Editing a minibinder against a Parabacteroides RelE/StbE toxin

The target was a RelE/StbE family addiction module toxin from Parabacteroides.

Target sequence: MAKGRQIKWTENPLAEANEIFDFYKKRNGNSRYSKFLRKEINETLKLVATQPTIGYPTEYPHIRHALVIPKYSIYYHYSDDLITVLVLWDNRRNPARLAYTLRNQDSQYLNEPTVPYEKQTSSTNVKE

Starting binder sequence: MSEKEKILKKFEEILEVLEEIEVVFDKAIDKLLEMIEENEEDSEKLEEIKKRFKEVVKEFYIYSAIEYMVYEMYYEVLNQ

Folding the sequences together gives this model.
Amino acid sequence: MAKGRQIKWTENPLAEANEIFDFYKKRNGNSRYSKFLRKEINETLKLVATQPTIGYPTEYPHIRHALVIPKYSIYYHYSDDLITVLVLWDNRRNPARLAYTLRNQDSQYLNEPTVPYEKQTSSTNVKE
Amino acid sequence: MSEKEKILKKFEEILEVLEEIEVVFDKAIDKLLEMIEENEEDSEKLEEIKKRFKEVVKEFYIYSAIEYMVYEMYYEVLNQ
Repeated sequence: MAKGRQIKWTENPLAEANEIFDFYKKRNGNSRYSKFLRKEINETLKLVATQPTIGYPTEYPHIRHALVIPKYSIYYHYSDDLITVLVLWDNRRNPARLAYTLRNQDSQYLNEPTVPYEKQTSSTNVKE
Repeated sequence: MSEKEKILKKFEEILEVLEEIEVVFDKAIDKLLEMIEENEEDSEKLEEIKKRFKEVVKEFYIYSAIEYMVYEMYYEVLNQ
């Protein structure tokens, strides 16, 4: 049906994923759970690659996030033809660190739409 | 100790227990994956094991949602 977008990993979330996989390998003495987790990551990425707006929004217009399993979320930038994984996040960590991590992404992922300035009214602080 | 500190301490005690239970789920999932590998040639037993695996993963999802909710409440208090 609809073509899926290509999937690209930036260096930091790829390193984080590998550290998580290594953690479970060491704890369990095998790679079974790490392979399970990698499969769950890939299934989530396939889903958002076909329909990026199934993820939840962030304050950045083209960055969204989705659960892999309840413990982990992926934060991704999307375009018409590309999903870029920006953060693999442990949902048990302090969200203030997530905000910092997102704010420090490459500026190409943080761009916002240009709007005429005459009446932009910032009622966007109303979140329901 | 302030009321905020008392509340945070109770959350931390709850979270410690929840994290211990999470490890139990992780290990149960690992064991079931091992059983799937060991029984690939016995189709009847394999289907039974796969059914149990799906049930445990579903229970893990429900449990993890509760744990995540407790973490959200904890950080709501902490970050105030």

All structures and effects on binding were computed, and none was tested by experiment.

Step 1 was E22D+D26V+I29V+Y75K. Binder Glu22 had salt bridges to target Lys71 and Arg92, and binder Asp26 to target Arg27 and Lys71. Binder Ile29 rested on target Tyr33 and Phe36, and binder Tyr75 on the target's Arg92–Pro95 loop. The edits were predicted to hurt binding badly. No reliable pose emerged, and no single edit could be blamed.

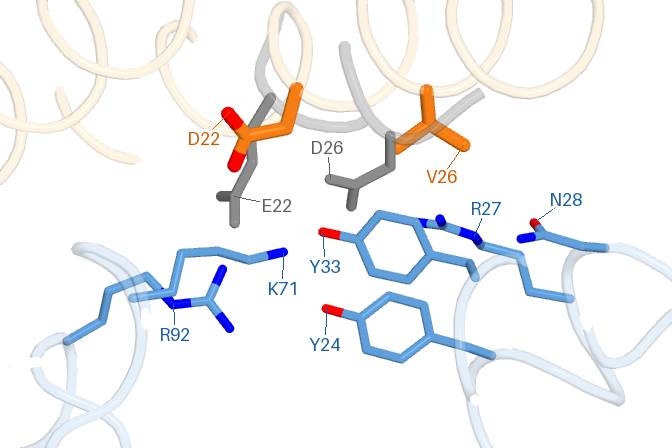
D26V and E22D overlaid on the baseline pose near target Arg27, Lys71 and Arg92, with old side chains gray, new ones orange and target residues blue. Each close-up shows one of several predicted models, with close polar atoms joined by dashes; some don't hold up in repeat predictions, and the text doesn't count them.

Step 2, L78V, changed a leucine that only grazed target Asn94. With it in place, the binder roughly matched the baseline in predicted binding, and it was not kept. Valine also just brushed that residue, suggesting a peripheral position.

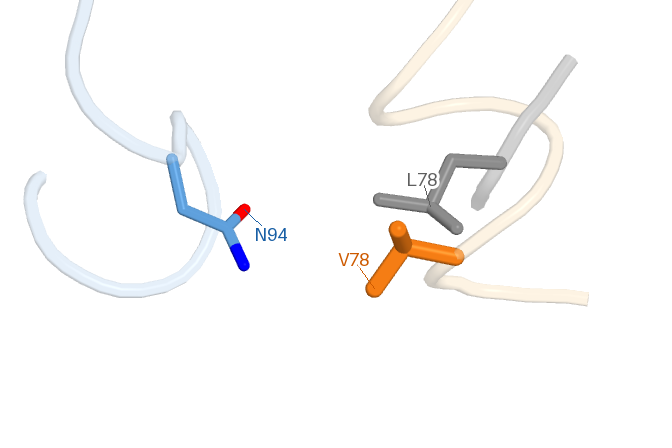
L78V beside target Asn94.

Step 3 was I29A+Y71Q. Ile29, on the binder's first helix, touched target Tyr33 and Phe36, while Tyr71, on its second, lay against target Arg92. When these edits went in, predicted affinity fell sharply. The pose was uncertain, but both edits removed nonpolar surface, which probably cost packing.

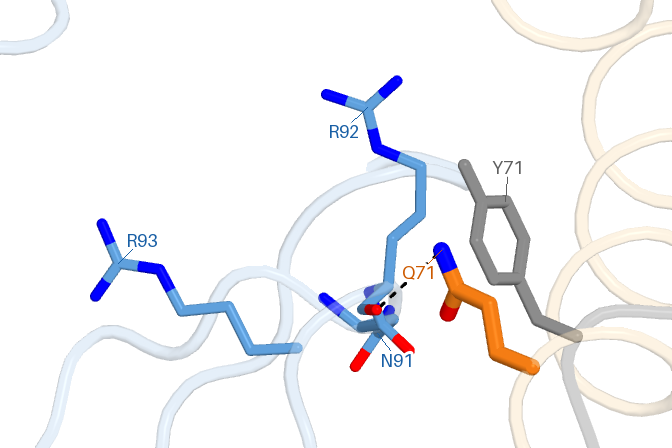
Y71Q near target Asn91, Arg92 and Arg93.

Step 4 was E34T+Y75F. Binder Glu34 touched target Arg32, and binder Tyr75 hydrogen-bonded to the backbone of target Arg92 and Asn94. The pair weakened the modelled interaction. No dependable pose resulted, though the missing tyrosine hydroxyl was a plausible contributor.

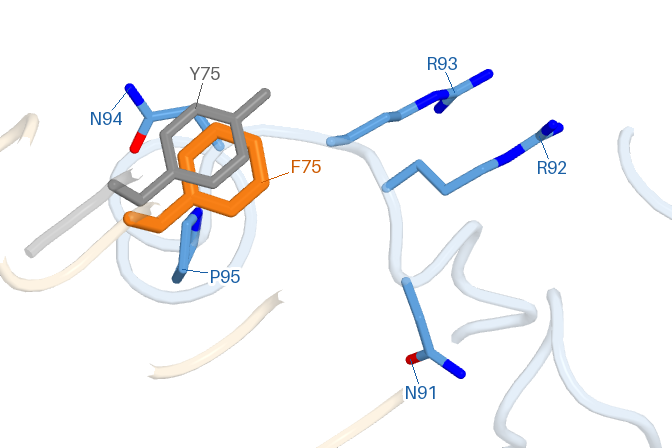
Y75F beside the target loop from Asn91 to Pro95.

Step 5 was Y68H+N79R. Binder Tyr68 leaned on target Asn91, and binder Asn79 scarcely reached target Asn94. Computed binding showed a gain, and this variant became the baseline. His68 kept its contact, while Arg79 found no steady partner. Binder Phe60 and Ala65 newly met target Ile69 and Pro70, respectively, so the second helix may have seated better, though neither edit was isolated.

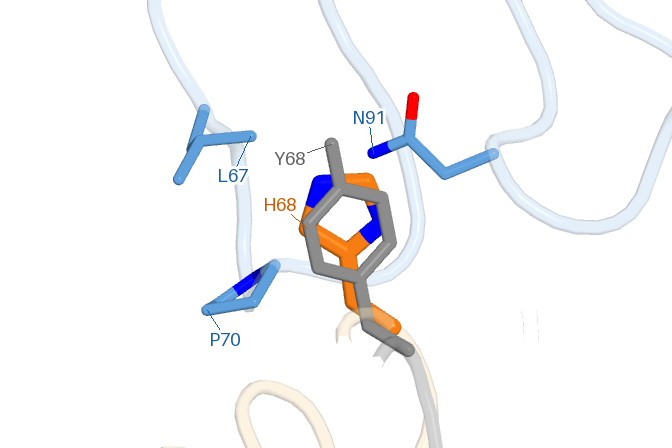
Y68H near target Leu67, Pro70 and Asn91.

Step 6, Y75W, replaced the tyrosine lying along the target's Arg92–Pro95 loop. Set against the baseline, the variant was a stronger predicted binder and was carried forward. Tryptophan hydrogen-bonded to the backbone of target Arg92 and Arg93 and covered Arg93 through Pro95. A broader ring that could still donate a hydrogen bond seemed to suit this loop.

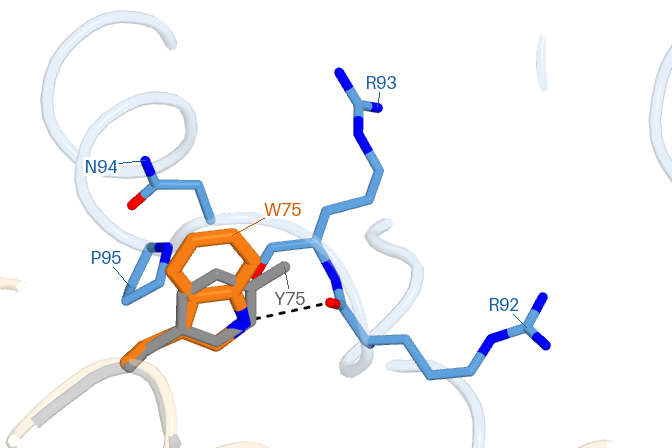
Y75W beside target Arg92, Arg93, Asn94 and Pro95.

Step 7 turned to E34R, at a glutamate touching target Arg32. The edit made little difference to predicted binding and was dropped. Arginine kept the contact despite bringing like charges together, perhaps because both side chains were flexible and screened by solvent.

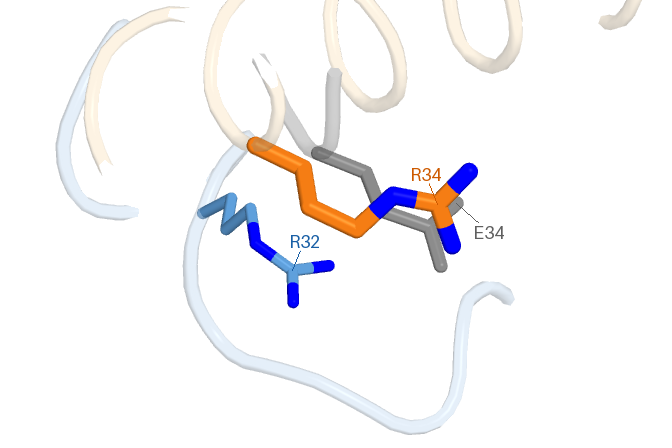
E34R beside target Arg32.

Step 8, Y71D, changed only the tyrosine resting on target Arg92. With aspartate in place, the binder was predicted to underperform the baseline by a wide margin. It could not be placed with confidence. An opposite charge apparently could not replace a ring lying against the arginine.

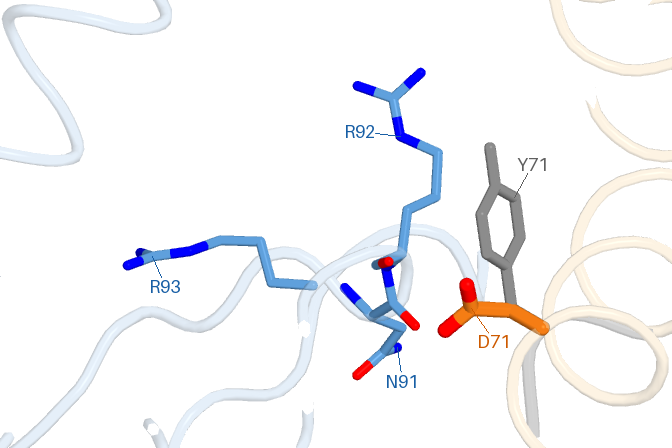
Y71D overlaid on the baseline pose near target Asn91, Arg92 and Arg93.

Step 9 was V57I+Y71T. Binder Val57 touched target Phe36, and binder Tyr71 touched target Arg92. On making both edits, computed affinity dropped steeply. Both contacts survived, but hydrogen bonds from binder Asp30 to target Asn30 and from binder Tyr61 to target Glu40 disappeared. Given step 8, losing the ring was the likelier cause.

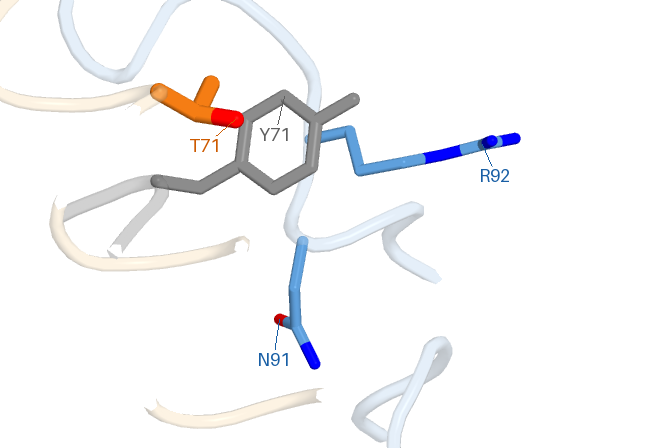
Y71T near target Asn91 and Arg92.

Step 10 was E22R+Y61L. Binder Glu22 paired with target Lys71 and Arg92, while binder Tyr61 hydrogen-bonded to target Glu40 and covered target Ile69 and Pro70. These edits greatly weakened the predicted interaction. With no trustworthy pose, repulsion between the new arginine and the target's two basic residues was only a plausible explanation, and the lost tyrosine may also have mattered.

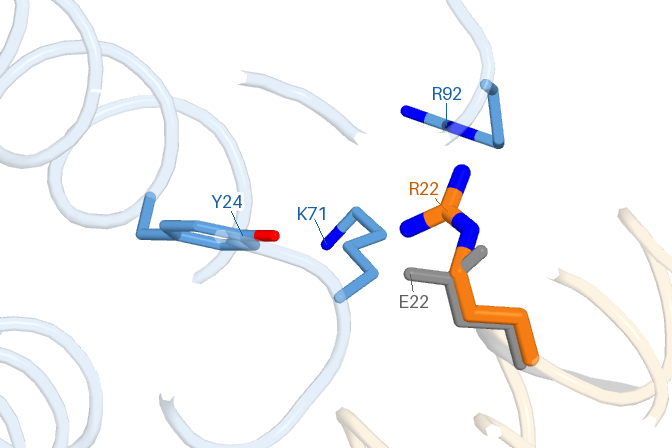
E22R near target Tyr24, Lys71 and Arg92.

Step 11 was E22D+V23E+Y61M+H68E. Binder Glu22 and Tyr61 had the contacts just described, binder Val23 grazed target Arg27, and binder His68 touched target Asn91. Modelled binding came out ahead, and all four edits entered the baseline. Asp22 kept both salt bridges, Glu23 gained one to target Arg27, and binder Glu67 gained one to target Arg92. Met61 lost the hydrogen bond, and Glu68 stayed against target Asn91. Better pairing with this basic surface probably outweighed the lost contacts.

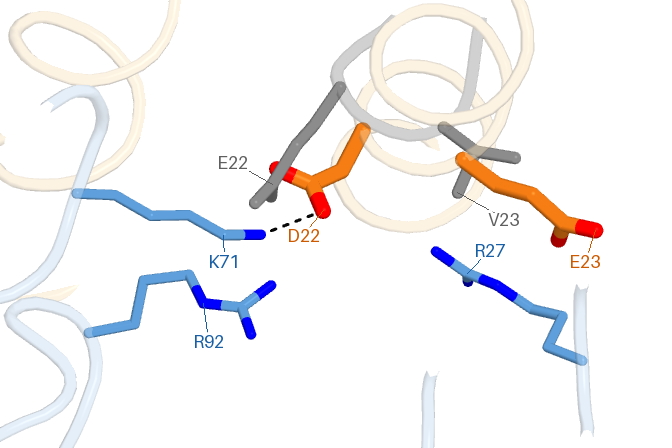
E22D and V23E near target Arg27, Lys71 and Arg92.

Step 12 was D30T+F60L. Binder Asp30 had a hydrogen bond to target Asn30 and a salt bridge to target Arg32, and binder Phe60 touched target Pro70. Compared with the baseline, this was a far weaker predicted binder. Thr30 made neither polar contact, and binder Glu23 parted from target Arg27. Since Leu60 still met target Pro70, and now Ile69 too, the lost acid seemed the likelier cause.

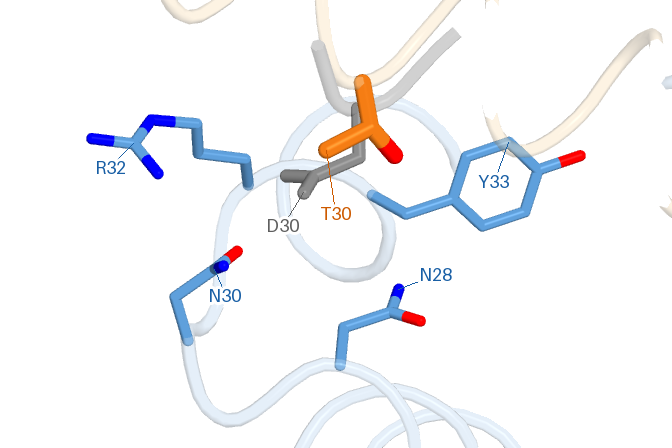
D30T near target Asn28, Asn30, Arg32 and Tyr33.

Step 13, D22E, restored the original residue where aspartate paired with target Lys71 and Arg92. It was predicted to hurt binding severely. Glutamate made the same salt bridges, so its own contacts did not explain the loss. However, binder Glu23 lost its bridge to target Arg27, and binder Asp26 left target Tyr24 and Tyr33, suggesting that the longer side chain shifted the first helix.

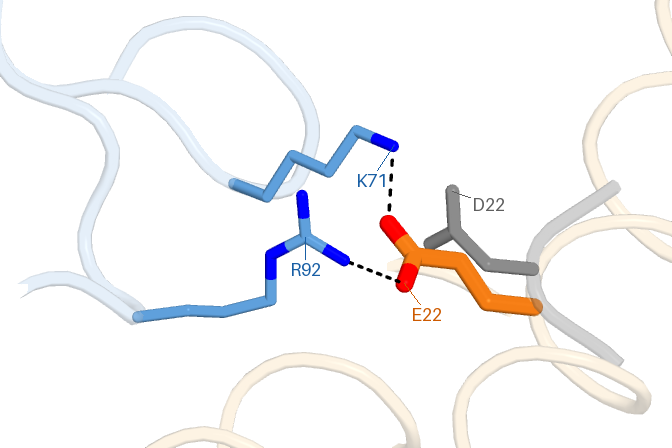
D22E near target Lys71 and Arg92.

Step 14 was D26V+M61Y. Binder Asp26 lay against target Tyr24 and Tyr33 and paired with target Arg27, while binder Met61 touched target Ile69 and Pro70. With both edits in place, the binder outperformed the baseline in predicted binding and replaced it. Val26 gave up the salt bridge but stayed on the two rings, which plausibly preferred a nonpolar neighbour. Tyr61 covered target Leu67, Ile69 and Pro70 and hydrogen-bonded to target Glu40 and the backbone of target Val68. Either edit could have driven the gain.

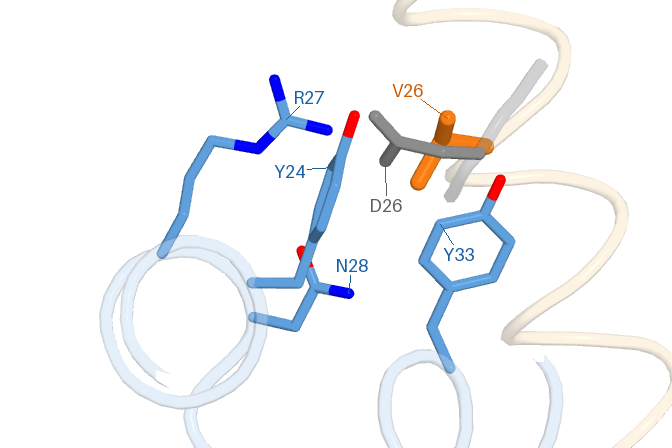
D26V near target Tyr24, Arg27 and Tyr33.

Step 15 was I29V+E68Y. Binder Ile29 sat on target Tyr33 and Phe36, and binder Glu68 hydrogen-bonded to target Asn91 and the backbone of target Lys71. When the edits went in, predicted affinity held about level, and the baseline stayed. Val29 kept both contacts. Tyr68 lost the hydrogen bonds but lay against target Leu67 and Asn91, possibly an even trade.

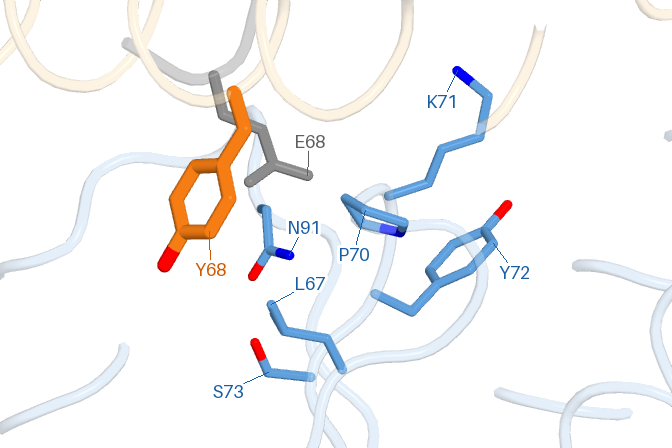
E68Y near target Leu67, Lys71 and Asn91.

Step 16 was E34R+S64N+E67L+W75M. Binder Glu34 touched target Arg32, binder Ser64 hydrogen-bonded to target Lys71, binder Glu67 paired with target Arg92, and binder Trp75 lined the target's Arg92–Pro95 loop. Together the edits left the modelled interaction much weaker. Asn64 lost the hydrogen bond, Leu67 lost the salt bridge, and Met75 reached only target Pro95. E34R alone had been neutral, so some combination of the other three was probably responsible.

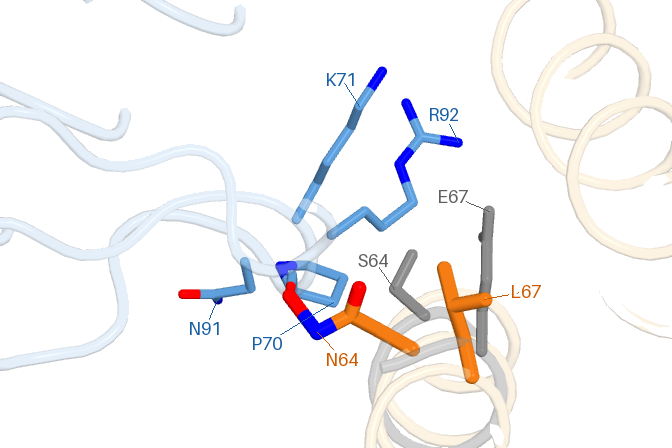
S64N and E67L near target Pro70, Lys71 and Arg92.

Step 17 was I29L+E67D. Binder Ile29 touched target Tyr33 and Phe36, and binder Glu67 formed a salt bridge with target Arg92. Computed binding showed a loss relative to the baseline. Leu29 and binder Val57 both left target Phe36, and Asp67 touched the arginine without bridging to it. Altered branching, shorter reach or both may have been at fault.

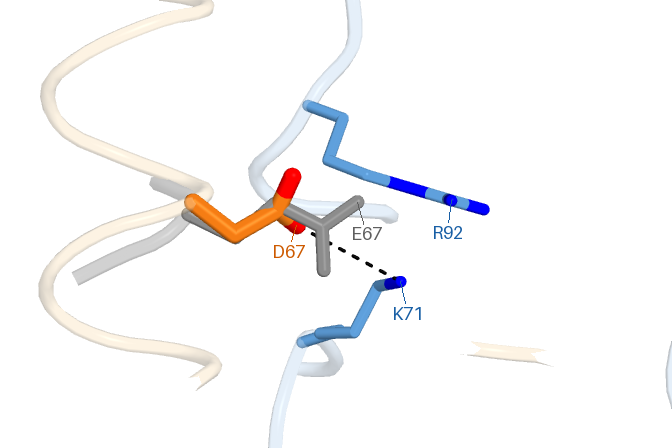
E67D near target Lys71 and Arg92.

The best design came from step 14. It carried E22D+V23E+D26V+Y68E+Y75W+N79R and was predicted to bind far better than the starting design.

Final binder sequence: MSEKEKILKKFEEILEVLEEIDEVFVKAIDKLLEMIEENEEDSEKLEEIKKRFKEVVKEFYIYSAIEEMVYEMYWEVLRQ

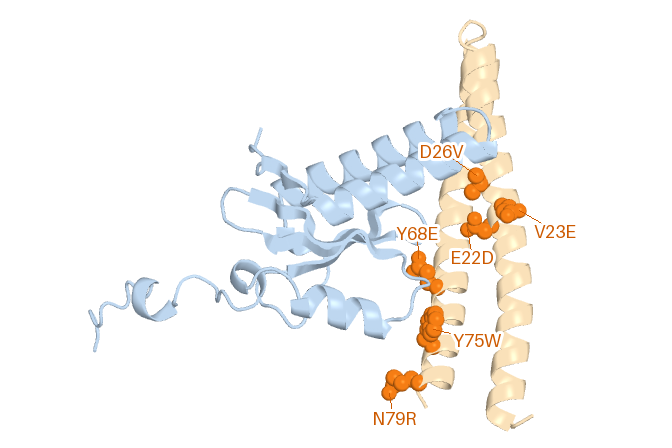
The final complex, with the target pale blue, the binder pale orange and side chains that differ from the start as orange spheres.

Overall, the predictions favored acids facing the target's basic residues and nonpolar side chains on its rings. On the binder's first helix, that meant a short acid at 22 for target Lys71, and acids at 23 and 30 for target Arg27 and Arg32. Binder Val26 and Ile29, helped by Leu33 and the second helix's Phe53 and Val57, covered target Tyr24, Tyr33 and Phe36.

On the second helix, they favored tyrosine at 61 over the target's Leu67–Pro70 stretch, serine at 64 for target Lys71, glutamate at 67 and tyrosine at 71 for target Arg92, and tryptophan at 75 along the adjoining loop. Single edits supported the choices at 22, 71 and 75, while the rest relied on combined edits or contacts alone. Binder positions 34, 68 and 78 appeared tolerant. The predictions argued against removing the rings at 71 or 75 and, less directly, against a positive charge at 22 or losing the acids at 30 and 67. Context mattered too, since E22D and D26V both belonged to a failed combination before they appeared in the best design.